# Side-chain swaps in a nanobody against a ketosteroid isomerase-like protein

The target is a ketosteroid isomerase-like protein from Actinomycetes: MTIRTERHDDSTDPAPLGEDPALLIDAAVELFNARDTAGLGLLYHPEAVMVPAPGMPMTGEQRIGALAHLISLGLRMRAEVRQVYRGGDTALLLVEWSLRGDGPGGEPMDMSGTATDVARRGPDGRWRYAVDNPFGTDSPPAP

The starting nanobody, numbered sequentially: DVQLVESGGGLVQPGGSLRLSCAASESFFSSYFTAWYRQGPGEQRELVAVIFYKAFPLYADSVKGRFTISRDNAKNMVYLLMSNLRPEDTAVYYCNRPGSGPWGQGTQVTVSS

Predicted structure:
């Protein structure tokens, strides 16, 4: 058993350590498909913004509730990181994703989109969402 | 492309109610969300309400408690029931969903005495 001081490599923390922010997406897909709501929540910075529909940014309890609802639908996520643009401890991720399966009433669902996500590496060396923006390319036109 | 058509707007006094309708040419069932947006004079388009899947509604703070979004799968409709309307709710209201082509013309809501 290895004892650590002050800087924890906490094996229960699913947020990826190291230099590859794209691993955040792999972790998110795994936890989503396992319906691990608590684990998935650890992939977000406390002040992270989730934008579940264009124009509706959510933080805190609203974000947590919206994410839990999505998981409750029982759909299977797939995702492919198409592009990563990293500047130091900040990365823009362009991610093609899909959600497929039978919804709670057995109805087939098949949705997809291209996310524009921002990951940030925190002081613990782990990448987490700063912005989770699944429909980032589907914005309403500006006036 | 799925086409969305807004209707149900009109002139109403403060405190009044209206129900807006969003009709689609194809089922909303396959779409993750359907949302209502509004744009007042000289303002940016802002999200008002969204319904995820069939029954998980979320609202902008400015309308929470006064507006209700709902979905009727049998009629392929999404509704926005607006209650206790205020002059600041005056706007053109639009509905939108992922994959729905260009914005429609919307439906005008005017709240004035």

Every structure and outcome here is a computed prediction, with no measurement behind it.

## CDR1 and its surroundings

What happens when the binder takes Y32→L, F33→R and Y59→L together? Y32 lies against target L70, M111 and F135, F33 meets target A53, P54 and F135, and Y59 grazes target M56.

Computed binding goes down sharply, so the starting design remains the running best. The variant cannot be placed reliably, leaving its contacts unknown. Removing aromatic rings from a hydrophobic patch while adding a charge is a plausible cause.

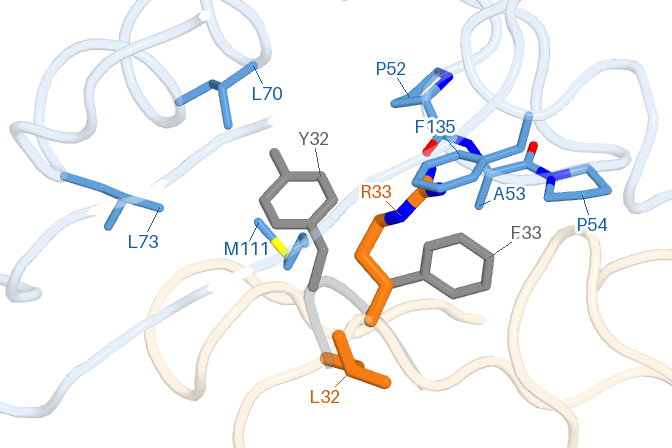
Y32→L and F33→R overlaid on the earlier pose near target P54, L70 and F135, with old side chains gray, new ones orange and target residues blue. The close-ups each come from a single predicted structure, whose polar contacts are dashed; the text goes by what most predictions agree on, which may be fewer bonds.

How do S31→L, F33→Y and P98→T fare? S31 brushes target M111, while F33 and the CDR3 residue P98 share target F135.

The predicted effect is strongly negative, and no dependable pose emerges. New hydroxyl groups may suit the nonpolar surface around target F135 poorly, though the trial isolates no swap.

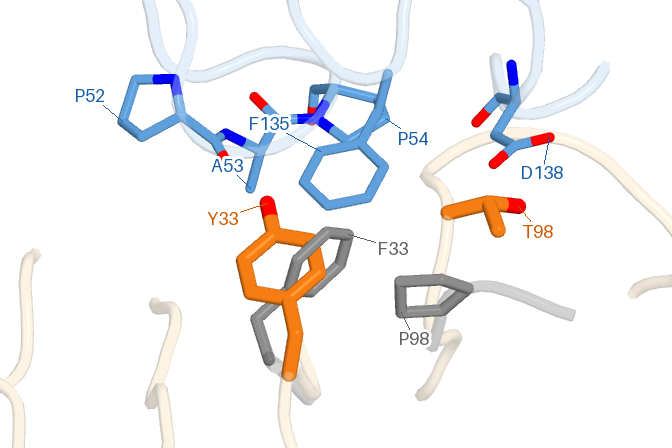
F33→Y and P98→T overlaid on the earlier pose near target P54, F135 and D138.

## Contacts across the CDR loops

What follows from T34→I with F56→Y? T34 has no consistent target contact, and F56 rests on the target helix at A66 and H69.

Computed binding goes down. With the variant's placement uncertain, contacts cannot say which swap is responsible.

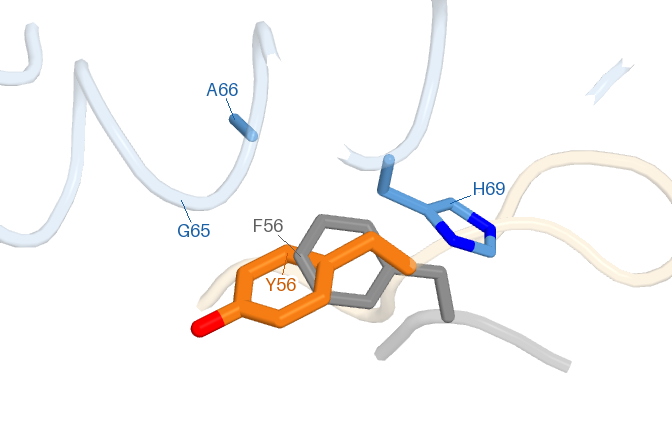
F56→Y beside target G65, A66 and H69.

What does P98→V do alone, replacing the proline against target F135?

Its predicted effect is negative, with no trustworthy pose. Valine is also nonpolar, so proline's ring shape or its restraint on the backbone probably matters.

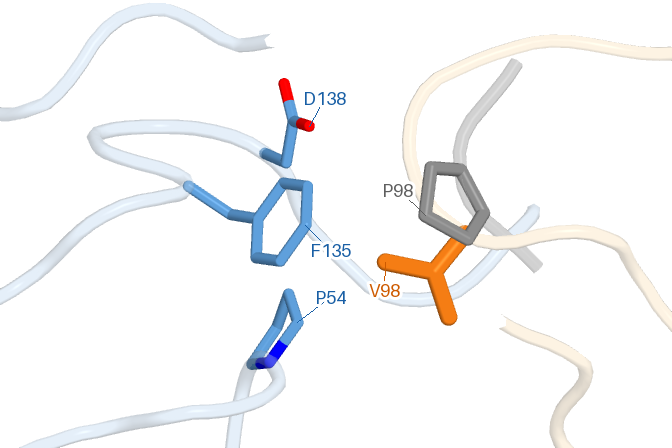
P98→V near target P54, F135 and D138.

How does the binder respond to F52→A, at a CDR2 ring lying against target P52 and A53?

Computed binding goes down steeply, and the complex is no longer well defined. Alanine likely leaves empty the space that phenylalanine fills beside this target loop.

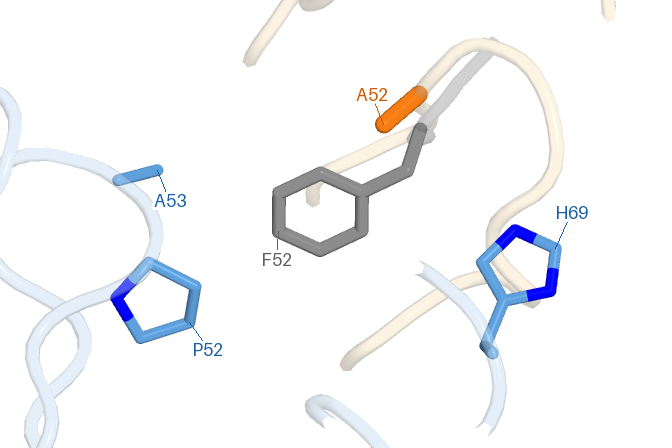
F52→A overlaid on the earlier pose near target P52, A53 and H69.

What about F29→N, S31→R and L58→V? F29 leans on target E107 and P108, S31 skims target M111, and L58 meets target M56 and M58.

Together they have a negative predicted effect. The new contacts are unresolved, but lost nonpolar surface at binder position 29 is one possible contributor.

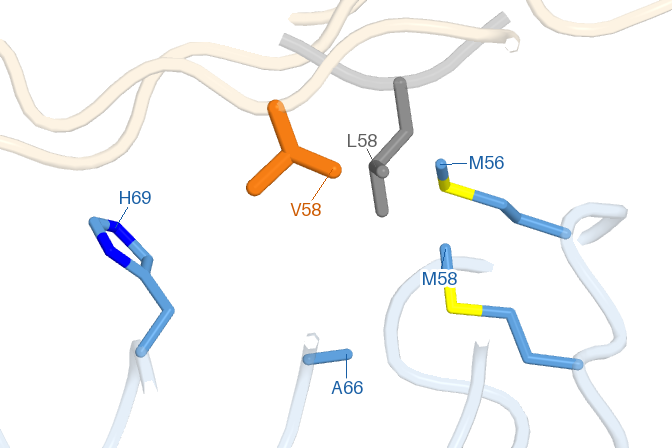
L58→V near target M56, M58, A66 and H69.

Where does P98→Y lead, putting an aromatic residue in place of the proline beside target F135?

Computed binding goes far down, without a reliable pose. Since valine also loses ground here, the site seems to favor compact, rigid proline, and tyrosine may add crowding.

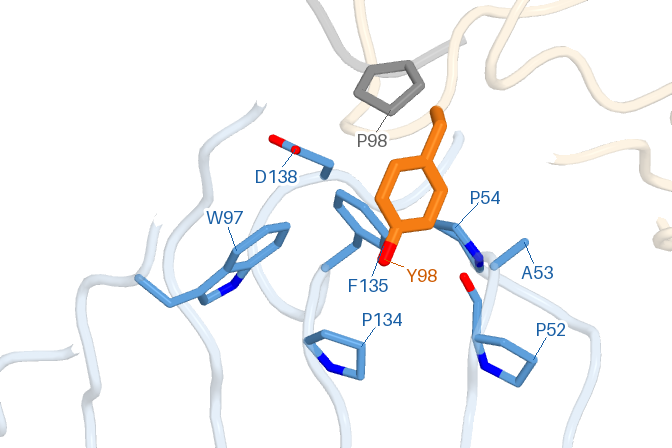
P98→Y overlaid on the earlier pose near target P54, W97 and F135.

## CDR2 along the target's helix and neighboring loops

What is the effect of S31→Y, F52→M and Y53→V? S31 lightly contacts target M111, and F52 covers target P52 and A53. Y53 nestles among target L73, P104, E107 and M109, hydrogen bonding to E107.

The predicted effect is negative, and the binder's position is uncertain. Losing both CDR2 rings may cost packing, but their shares cannot be separated from that of S31→Y.

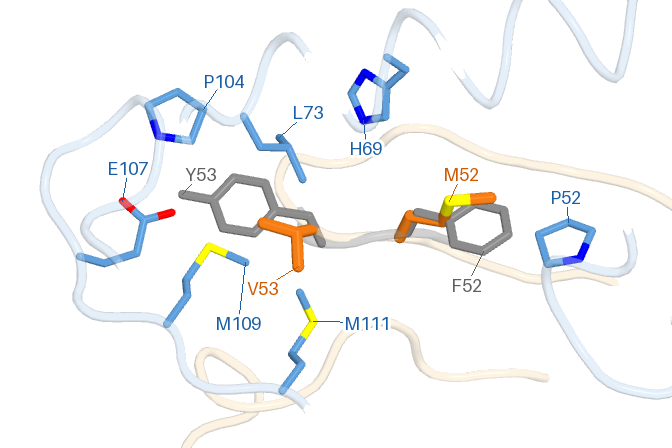
Y53→V and F52→M near target P52, L73, E107 and M109.

How do V50→M and F56→W compare with the running best? V50 touches target A53 and M56, and F56 touches target A66 and H69.

A large drop in computed binding follows, with no credible placement. Both swaps add bulk, so either could overfill its site.

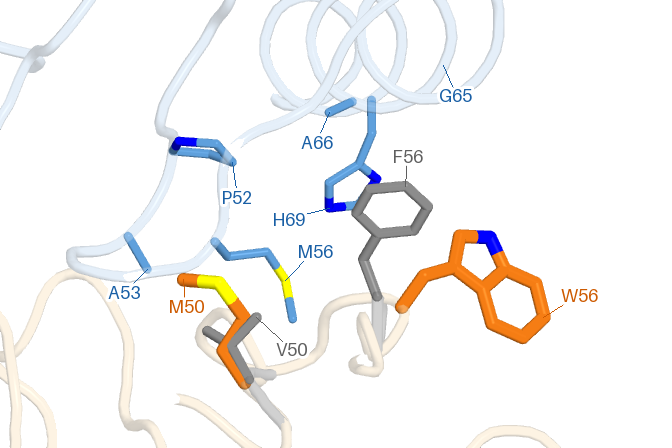
F56→W and V50→M overlaid on the earlier pose near target A53, M56, A66 and H69.

What comes of S30→G, Y53→P and P98→V? S30 grazes target D110 and M111, Y53 holds its hydrogen bond to target E107 and the surrounding packing, and P98 meets target F135.

Computed binding goes down, leaving the starting design still the running best. No dependable contacts are available. P98→V is unfavorable alone and could account for the loss, so little follows about the other swaps.

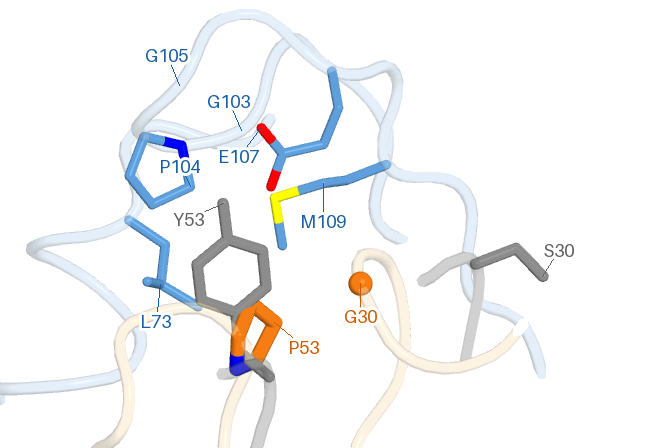
Y53→P and S30→G near target L73, P104, E107 and M109.

What comes of Y53→P, K54→E and F56→Y? Y53 contacts target L73, P104, E107 and M109, K54 has no regular partner, and F56 sits against target A66 and H69.

The predicted effect is positive, and all three swaps enter the running best. Binder P53 touches target L73 and M109, and its backbone hydrogen bonds to target H69. Binder E54 reaches target H69 and P104. Binder Y56 keeps the old ring's contacts and adds a hydrogen bond to the backbone of target A66.

These bonds may anchor CDR2 to the helix. Y53→P and F56→Y each appear in an earlier losing combination, a reminder that a group's result does not settle the worth of its members.

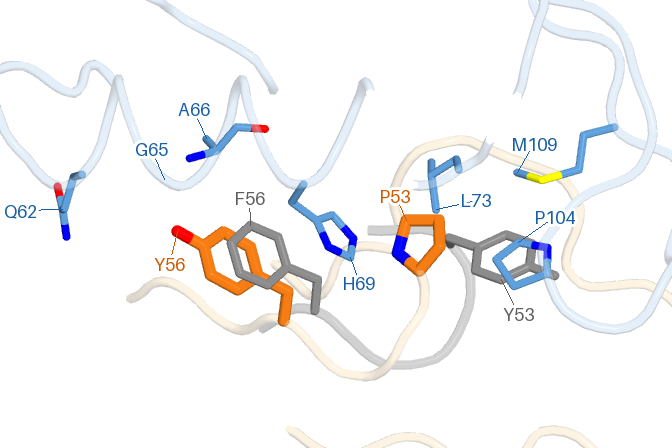
Y53→P and F56→Y beside target A66, H69, L73 and M109.

How does this running best take S30→M and F52→W? Here S30 rests against target M109, and F52 against target P52.

Computed binding goes down, and neither swap is kept. Binder M30 only brushes target M109. Binder W52 retains target P52 and reaches L70, but neighboring binder P53 loses target L73. The larger ring may push CDR2 out of position, although M30 could also contribute.

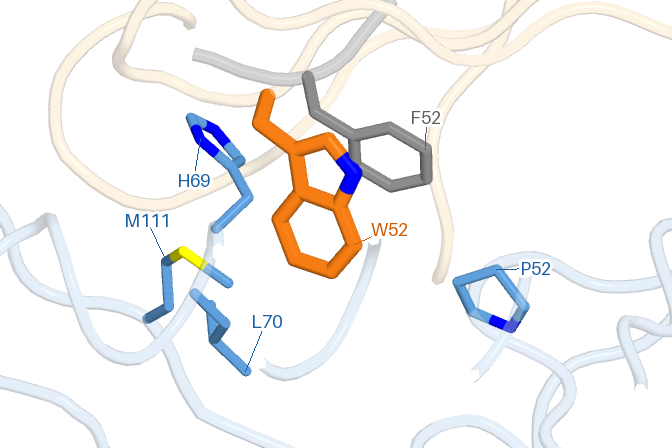
F52→W near target P52, H69, L70 and M111.

## CDR2 and CDR1 beside the aromatic contacts

What does A55→D do, at a binder position without a lasting target contact?

It sends computed binding up and joins the running best. D55 has no steady partner either, so contacts do not explain the gain. An effect on loop shape or overall charge is possible.

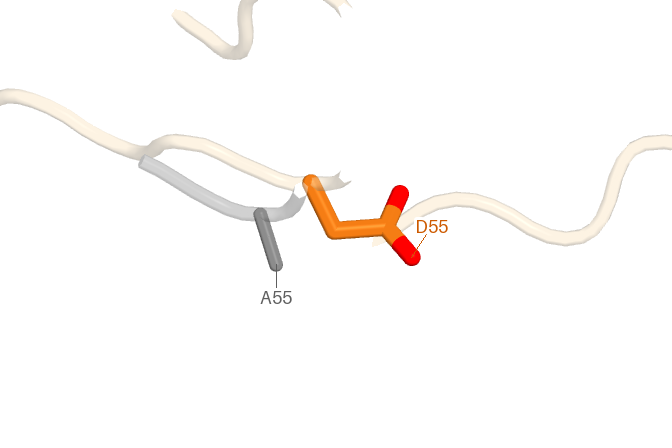
A55→D, with no target residue close enough to be drawn.

What results from L58→A, shortening a side chain that lies against target M56 and M58?

The predicted effect is positive, and the swap carries forward. Binder A58 keeps only target M56, while binder F52 gains target A53 and M58. The smaller side chain probably lets that ring settle more closely against the target loop.

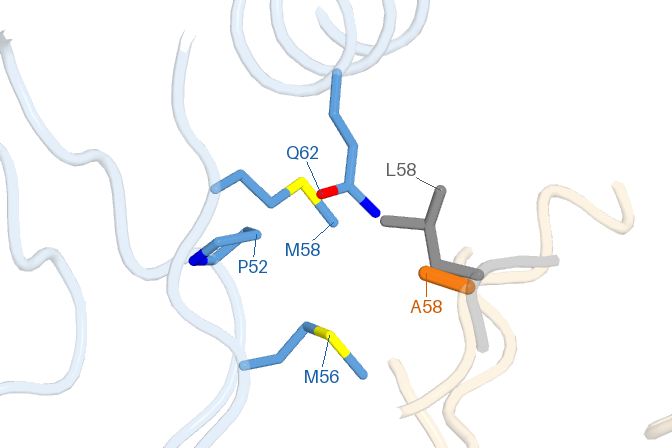
L58→A near target P52, M56, M58 and Q62.

How do S30→R and S31→F fare? In the running best, S30 just reaches target M109, and S31 skims target P108 through M111.

Computed binding goes up, and both are kept. Their own contacts are faint: R30 with target D110 and M111, and F31 with M111. Elsewhere, binder F29 gains target E107, and binder Y32 gains target P52 and L70 while losing a hydrogen bond to the backbone of target S112. Binder P53 loses target M109. The benefit may come from CDR1 settling differently, with neither swap individually credited.

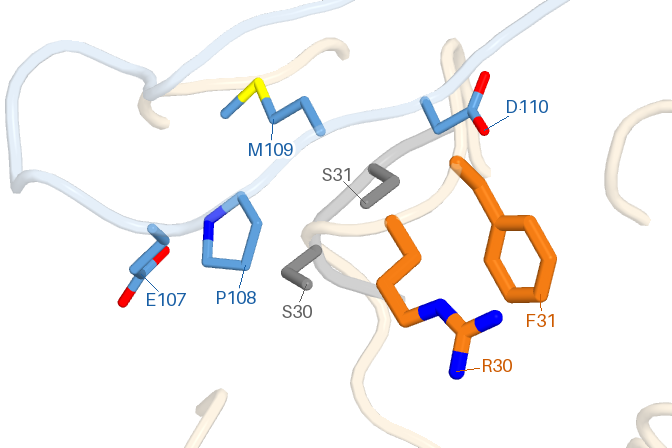
S31→F and S30→R near target E107, P108, M109 and D110.

## The whole interface

The overall best carries S30→R, S31→F, Y53→P, K54→E, A55→D, F56→Y and L58→A. Its modelled interface is confident, and its computed binding is far above the starting design's.

Its sequence is: DVQLVESGGGLVQPGGSLRLSCAASESFFRFYFTAWYRQGPGEQRELVAVIFPEDYPAYADSVKGRFTISRDNAKNMVYLLMSNLRPEDTAVYYCNRPGSGPWGQGTQVTVSS

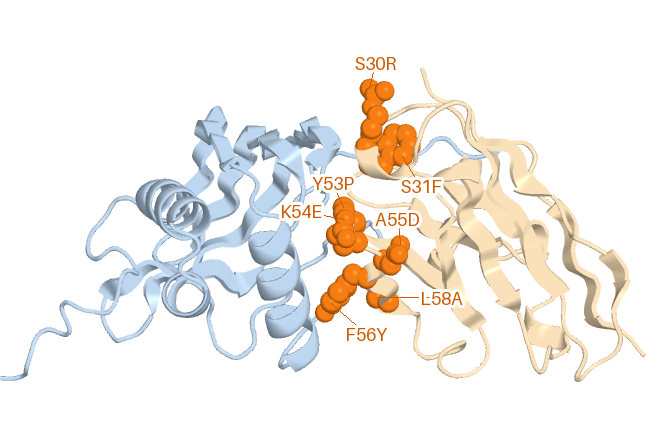
The final complex, with the target pale blue, the binder pale orange and side chains that differ from the start as orange spheres.

The predictions favor an aromatic center: binder Y32 in the hydrophobic patch around target L70, W97 and F135, binder F33 against target A53, P54 and F135, and binder F52 against target P52, A53 and M58. Proline is preferred at binder position 98. The unchanged framework also contributes contacts, with Y37 and R45 hydrogen bonding to the backbones of target P54 and P141, respectively, and L47 and W103 adding packing.

Along the target helix, the favored binder combination is P53, E54 and Y56, supplying both packing and hydrogen bonds. Aspartate at 55 and a small alanine at 58 each raise computed binding alone, while R30 and F31 do so as a pair.

The clearest changes to avoid are alanine at binder position 52 and valine or tyrosine at 98. On the weaker evidence of combined swaps, the predictions also disfavor charge or added polarity at 33, loss of the ring at 29 or 32, methionine at 50, and tryptophan at 52 or 56.